Engineer: How does a binder cover exposed hydrophobic side chains when they lie among charged, mostly acidic ones? That is the problem at this site on a putative DNA-binding protein of the MmcQ/YjbR family from Butyricimonas faecihominis.

The target: MDIVELRELCLSFPHTTEEFPFDETTLVFKVFNKMFCCTDIMPFEWIAVKCDPDWAIELREKYPEITSAYHFNKKYWNGINMHGTLSDKFIEELIEHSYREVIQKLPKSFVKENFPEFSLTESNRGK

The starting 64-residue minibinder: MSREERRRERRIRSLAELFVLAFRKMVSNGNLEVAVEFLRQILPQLNPKERERFFSLVGEMLAQ

Predicted structure:
């Protein structure tokens, strides 16, 4: 998965925006102004994604490509090495998980109004 | 237009959009070295026709 494929995936999620909030190279994807994915466009080597805290620990123990995210709250954020052996499909699942983790912390009525098909579907994470 | 041709066009457009977004931030901050390095990374991925298309799209987006 390269930077274009990452960008297209992130922007495919409803209500997602992109910006460079910190500098000229740190690209951030947000849903309702809440960050769910962060990367450098140059060099493109890693992404930071939000994760269930218990699953985040399990992922870091199981996969050498997955670490605590530098500069982020390590309890809720993982860094993913994009040049390792993780499949594109698995990386897509981790990004979607991050998006869902962010959405589920929004008020339920707001989620129901803005994500009618999505908000009532349980997350199938923790495999 | 074939499925593969549409996919390549979307990719070129996406690269142009990302470059313009980054370029506007770089101009605002007065730091253009990052724009040059971005082009060095992406241009080898494009054939000559695709490079022409990329720069055409960038020019259109910046003129808006």
């Amino acid at each position: 998965m390269d930077i274009v494929e990452l960008r297209e995936l992130c922007l495919s999620f409803p209500h997602t925006t992109e910006e460079f909030p910190f500098d000229e190279t740190t690209l951030v994807f947000k849903v309702f102004n809440k960050m769910f994915c962060c990367t450098d466009i140059m060099p493109f080597e890693w992404i930071a994604v939000k994760c269930d805290p218990d699953w985040a620990i399990e992922l870091r123990e199981k996969y050498p490509e997955i670490t605590s995210a530098y500069h982020f709250n390590k309890k809720y954020w993982n860094g993913i090495n994009m040049h390792g052996t993780l499949s594109d499909k698995f990386i897509e699942e981790l990004i979607e998980h991050s998006y869902r983790e962010v959405i589920q912390k929004l008020p339920k009525s707001f989620v129901k109004e803005n994500f009618p098909e999505f908000s009532l579907t349980e997350s199938n994470r923790g495999k | 237009m074939s499925r593969e041709e549409r996919r390549r066009e979307r990719r070129i457009r996406s690269l142009a959009e990302l470059f313009v977004l980054a370029f506007r931030k770089m101009v605002s901050n007065g730091n253009l070295e990052v724009a040059v390095e971005f082009l060095r990374q992406i241009l080898p991925q494009l054939n000559p026709k695709e490079r022409e298309r990329f720069f055409s799209l960038v020019g259109e987006m910046l003129a808006q």

Analyst: The structures are computer models, and every effect on binding is predicted from them, not measured. The binder's first helix runs from the target's Val4 and Arg7 across Phe20 to Glu24, with binder Arg11 and Glu17 forming salt bridges to target Asp2 and Arg7. The second helix covers the target's Ile41 and Met42.

Engineer: What happens with S14L and L18E together?

Analyst: The pair ranks far lower, with no reliable placement on the target. Binder Ser14 loses its hydroxyl, which bonds to target Arg7, and a charge replaces Leu18 beside the target's Phe20, Leu27 and Ile41. Burying that charge is probably costly, but neither swap is isolated.

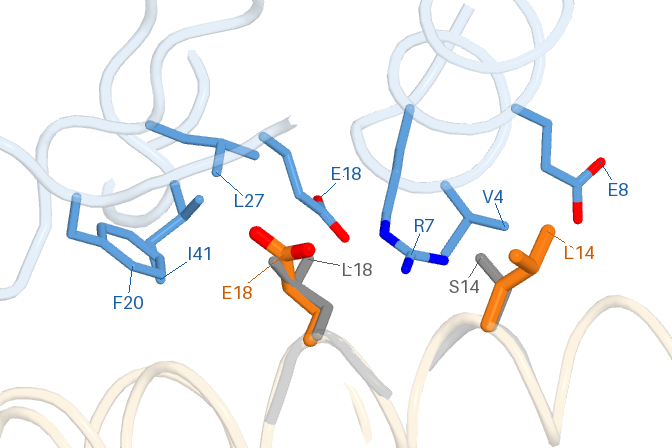
S14L and L18E overlaid on the earlier pose near target Arg7, Phe20, Leu27 and Ile41, with old side chains gray, new ones orange and target residues blue. Each close-up shows one of several predicted models, with close polar atoms joined by dashes; the discussion ignores those that don't recur across predictions.

Engineer: And L21G, in the first helix?

Analyst: It is predicted to bind worse. Leucine rests against target Glu18 and Phe20, whereas glycine only grazes Phe20 and may loosen the helix. Binder Leu18 also slips off target Phe20 and Leu27.

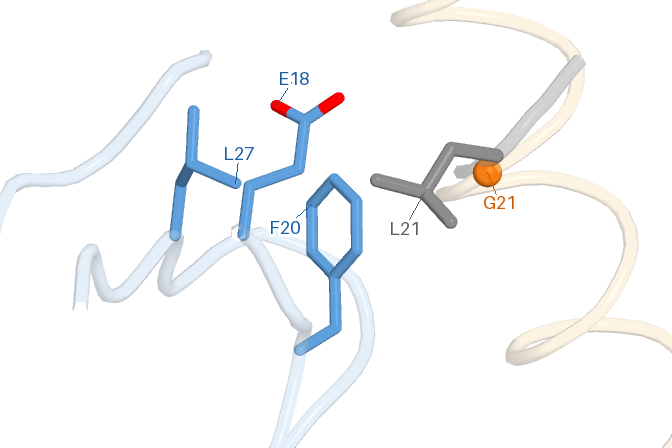
L21G beside target Glu18, Phe20 and Leu27.

Engineer: What about F38P, in the second helix?

Analyst: A predicted loss. Proline keeps phenylalanine's contact with target Met42 but no longer reaches Ile41. It also lacks the backbone hydrogen-bond donor that helices rely on.

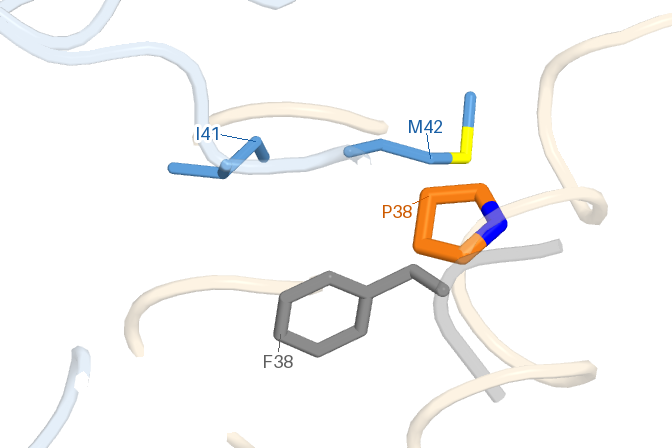
F38P beside target Ile41 and Met42.

Engineer: The next round pairs N29D with E37Q.

Analyst: This ranks higher and becomes the current lead. The contacts don't explain why: binder Asp29 gives up asparagine's hydrogen bond to target Glu24 and sets a like charge beside it, while Gln37 lies against target Met42 just as glutamate does. Neither swap can take the credit alone.

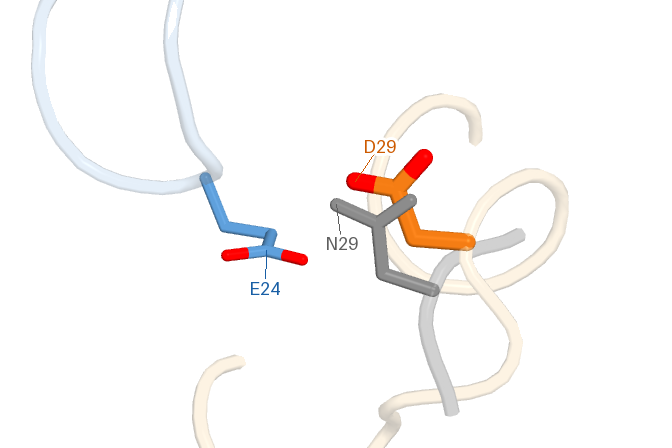
N29D beside target Glu24.

Engineer: From there, how do M26H and Q37L fare?

Analyst: Predicted affinity is much lower. The swapped positions still touch target Glu24 and Met42 respectively, so the cause is unclear. Farther away, binder Ser14 loses a hydrogen bond to target Glu8.

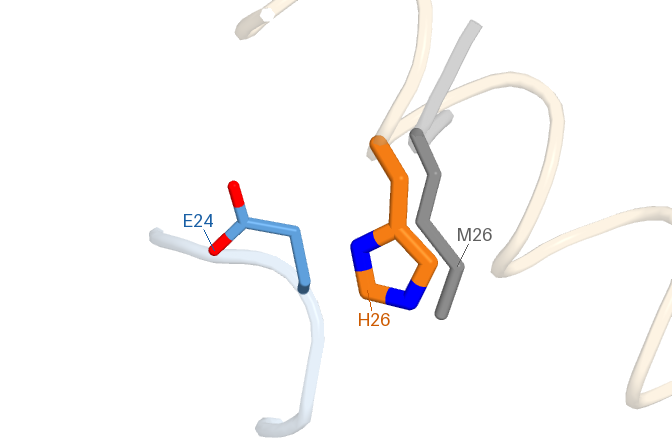
M26H beside target Glu24.

Engineer: What does A22L do in the first helix?

Analyst: It is predicted to be harmful. Alanine sits against target Phe20, and leucine reaches Glu24 as well, but binder Gln41 loses its hydrogen bond to the backbone of target Ile41. The added bulk may disturb the fit.

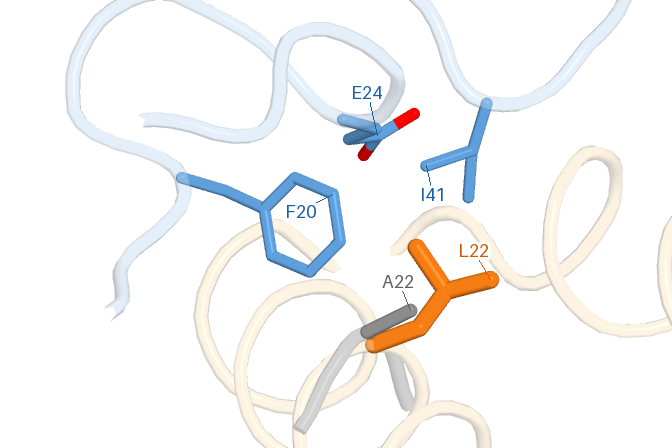
A22L among target Phe20, Glu24 and Ile41.

Engineer: And Q41W, in the second helix?

Analyst: A predicted gain, and it joins the current lead. Tryptophan trades glutamine's backbone hydrogen bond for contact with target Ile3, Ile41 and Met42, probably burying more hydrophobic surface. In the binder's loop, Asn31 also picks up a hydrogen bond to target Glu24.

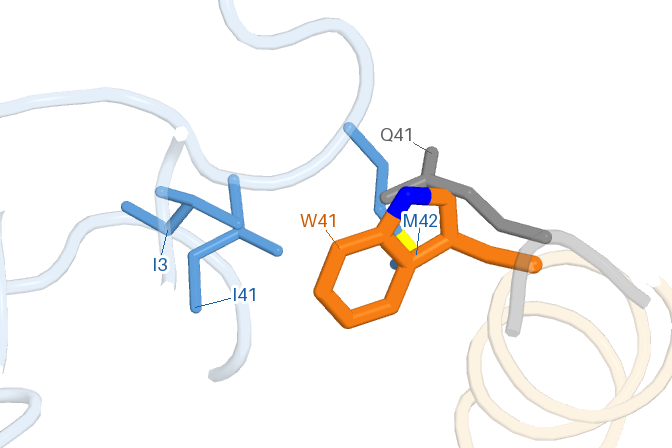
Q41W among target Ile3, Ile41 and Met42.

Engineer: How does A22L fare with that tryptophan present?

Analyst: It ranks far lower. Leucine now touches target Ile41 as well as Phe20, while binder Lys25 and Asp29 lose their packing against the target's acidic loop. That suggests a wedge between the surfaces.

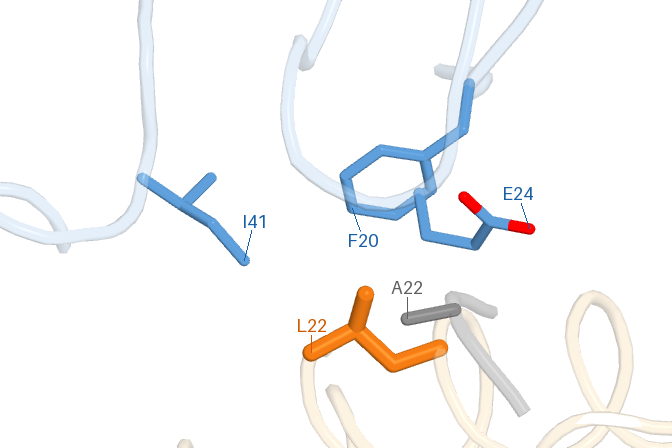
A22L near target Phe20, Glu24 and Ile41.

Engineer: What comes of F38Y?

Analyst: It is predicted to bind better and is carried forward. The ring stays on target Ile41 and Met42, leaves Phe20, and meets Glu24 and Thr25. A new hydrogen bond to the target's Glu24 backbone suggests why tyrosine suits this border between hydrophobic and polar surface.

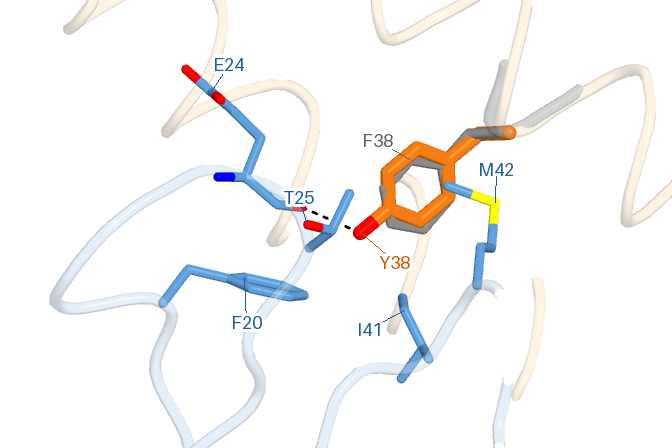
F38Y among target Phe20, Glu24, Thr25, Ile41 and Met42.

Engineer: Back in the first helix, what about E17T?

Analyst: It is predicted to be harmless, and the current lead stays as it is. The salt bridge to target Arg7 gives way to simple packing, so that charge pair appears dispensable.

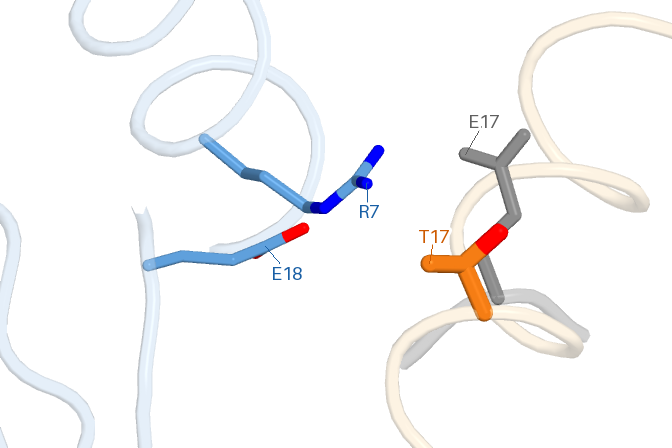
E17T beside target Arg7 and Glu18.

Engineer: And K25G?

Analyst: A large predicted loss. Lysine lies along target Phe20, Asp23 and Glu24, where its hydrocarbon stem and positive tip plausibly suit both ring and acids. Glycine merely brushes Glu24, and neighboring binder residues lose packing too.

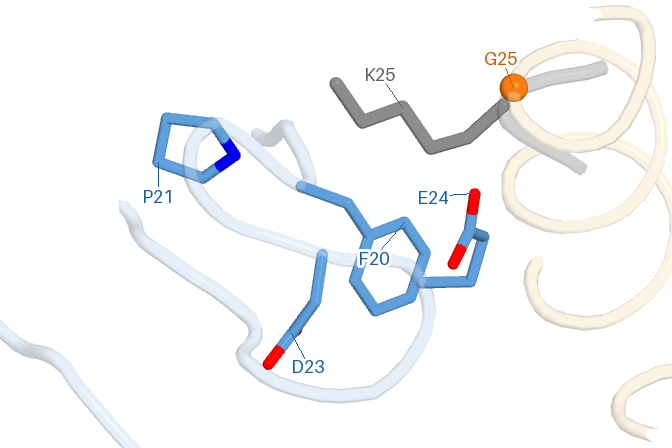
K25G near target Phe20, Asp23 and Glu24.

Engineer: How does L18Q turn out?

Analyst: It is predicted to bind much worse, and its docking is uncertain. Leucine nestles among target Phe20, Leu27 and Ile41, where a polar amide would probably lack partners. This fits the earlier round that includes glutamate here.

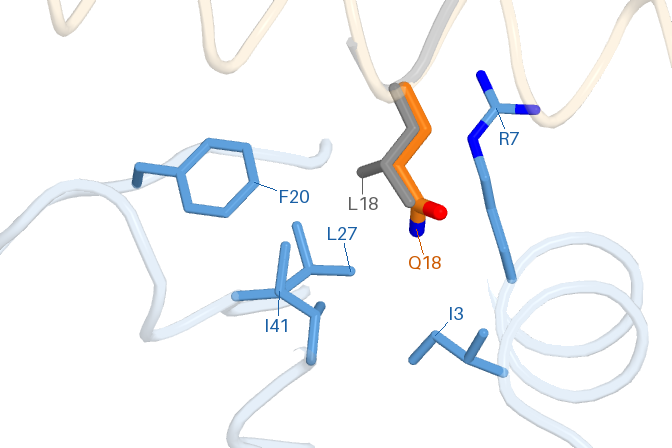
L18Q near target Phe20, Leu27 and Ile41.

Engineer: What if W41Q restores the glutamine?

Analyst: Predicted affinity is lower. The hydrogen bond to the backbone of target Ile41 returns and Met42 stays in contact, but Ile3 does not. Broad hydrophobic cover again seems worth more than that bond.

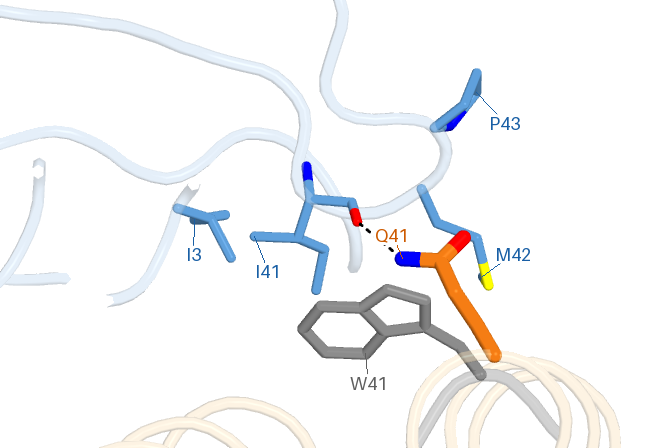
W41Q among target Ile3, Ile41 and Met42.

Engineer: And restoring the glutamate with Q37E?

Analyst: The ranking is about level, so the current lead keeps glutamine. Either residue only skims target Met42. This hints that N29D drives the earlier paired gain, though the surroundings have since changed.

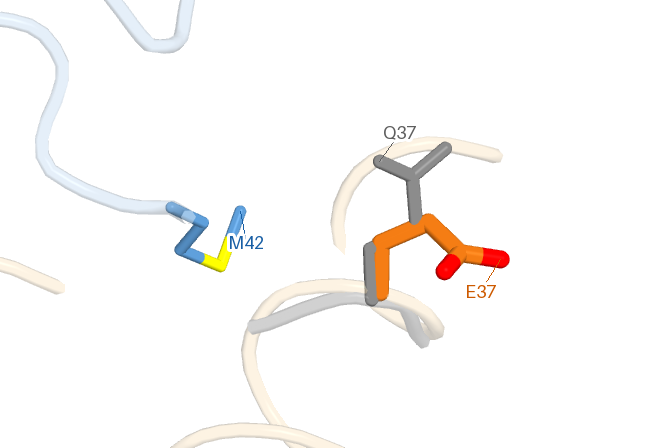
Q37E beside target Met42.

Engineer: The next round combines L21F and D29I.

Analyst: Together they rank much lower. Phenylalanine adds target Glu19 to leucine's contacts with Glu18 and Phe20, and isoleucine removes the like charge beside target Glu24, though binder Asn31 stops packing there. An added contact and less apparent repulsion are not enough, and the blame can't be divided.

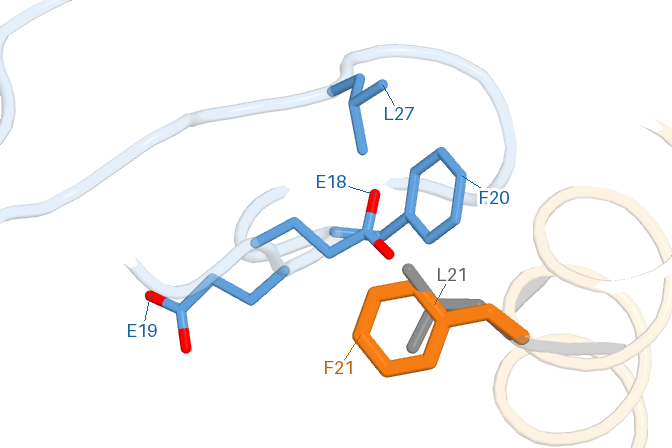
L21F near target Glu18, Glu19 and Phe20.

Engineer: What does K25A do?

Analyst: It is predicted to bind worse. Alanine scarcely reaches target Phe20 and Glu24, and loses Asp23. It costs less than glycine, perhaps because it favors a helix, but lysine's long side chain seems to matter in itself.

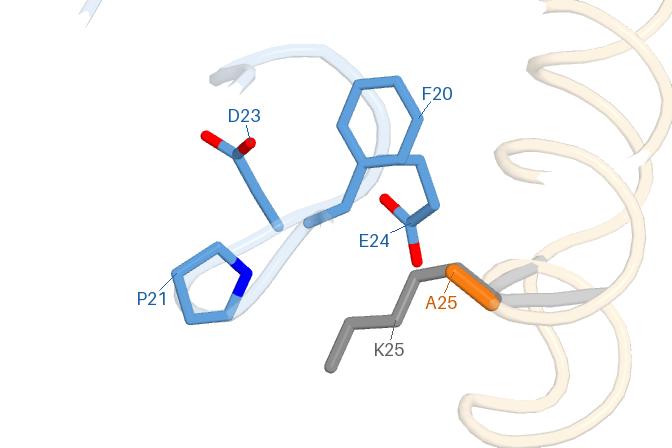
K25A near target Phe20, Asp23 and Glu24.

Engineer: And A22L, now that the binder has Tyr38?

Analyst: The predicted loss is large. Leucine spreads beyond target Phe20 to Glu24 and Ile41, while binder Tyr38 loses its hydrogen bond and binder Leu18 leaves target Ile41. It apparently crowds out its neighbors.

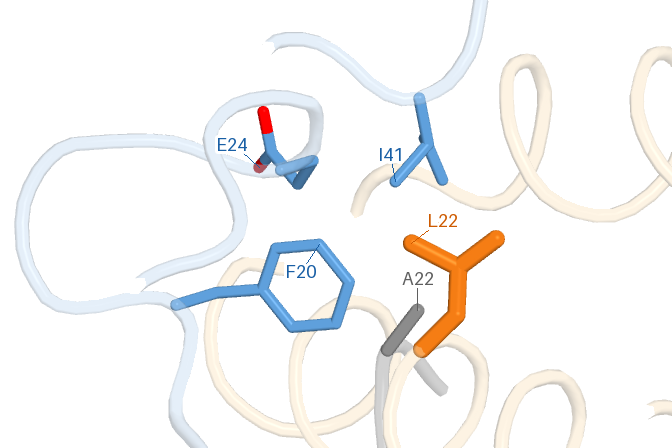
A22L beside target Phe20, Glu24 and Ile41.

Engineer: How about Y38Q?

Analyst: It ranks lower. Of tyrosine's target partners, glutamine retains only Met42, and the backbone hydrogen bond disappears. A polar group without the ring's reach seems insufficient.

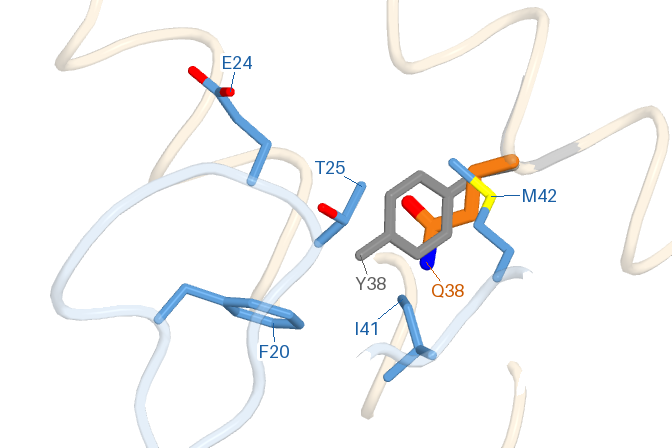
Y38Q near target Glu24, Thr25, Ile41 and Met42.

Engineer: And L15A together with Y38H?

Analyst: Predicted affinity is far lower. Alanine keeps little of leucine's contact with target Val4, while histidine loses tyrosine's hydrogen bond and touches only target Met42. Binder Leu18 also parts from target Leu27 and Ile41. Either swap, or both, could be responsible.

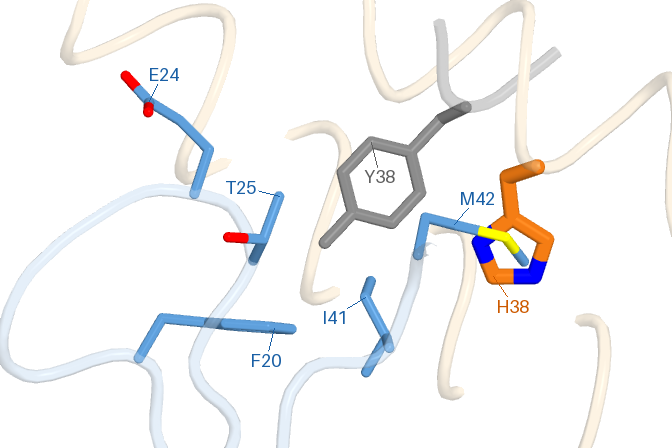
Y38H near target Glu24, Thr25, Ile41 and Met42.

Engineer: Which design ranks highest overall?

Analyst: The one carrying N29D, E37Q, F38Y and Q41W. It is predicted to bind far better than the start, with a confidently modelled interface.

Its sequence: MSREERRRERRIRSLAELFVLAFRKMVSDGNLEVAVQYLRWILPQLNPKERERFFSLVGEMLAQ

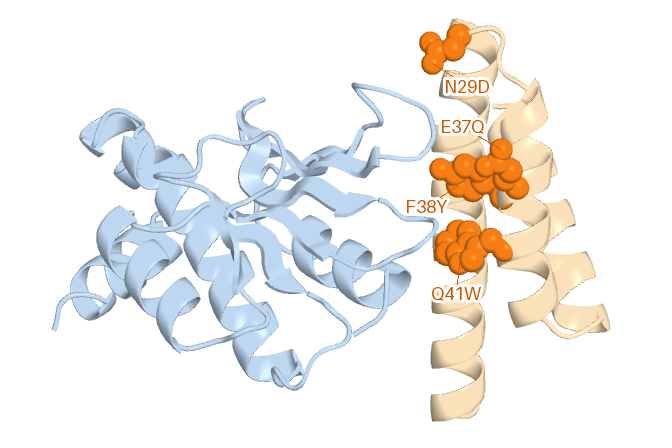
The final complex, with the target pale blue, the binder pale orange and side chains that differ from the start as orange spheres.

Engineer: So what does this target want from a binder?

Analyst: On the first helix, the predictions favor a close fit around target Phe20: hydrophobic leucine at binder position 18, leucine at 21, small alanine at 22 and long lysine at 25. On the second, they favor large aromatics, with tyrosine at 38 linking the target's Ile41 and Met42 to its Glu24 backbone, and tryptophan at 41 covering its Ile3 and Met42. Binder positions 17 and 37 accept either glutamate or the neutral residue tried, and the case for aspartate at 29 is only indirect.

The predictions argue against polar residues at 18, bulk at 22, glycine at 21, shortening at 25, and giving up the rings at 38 or 41. A new contact is best judged alongside the contacts it displaces.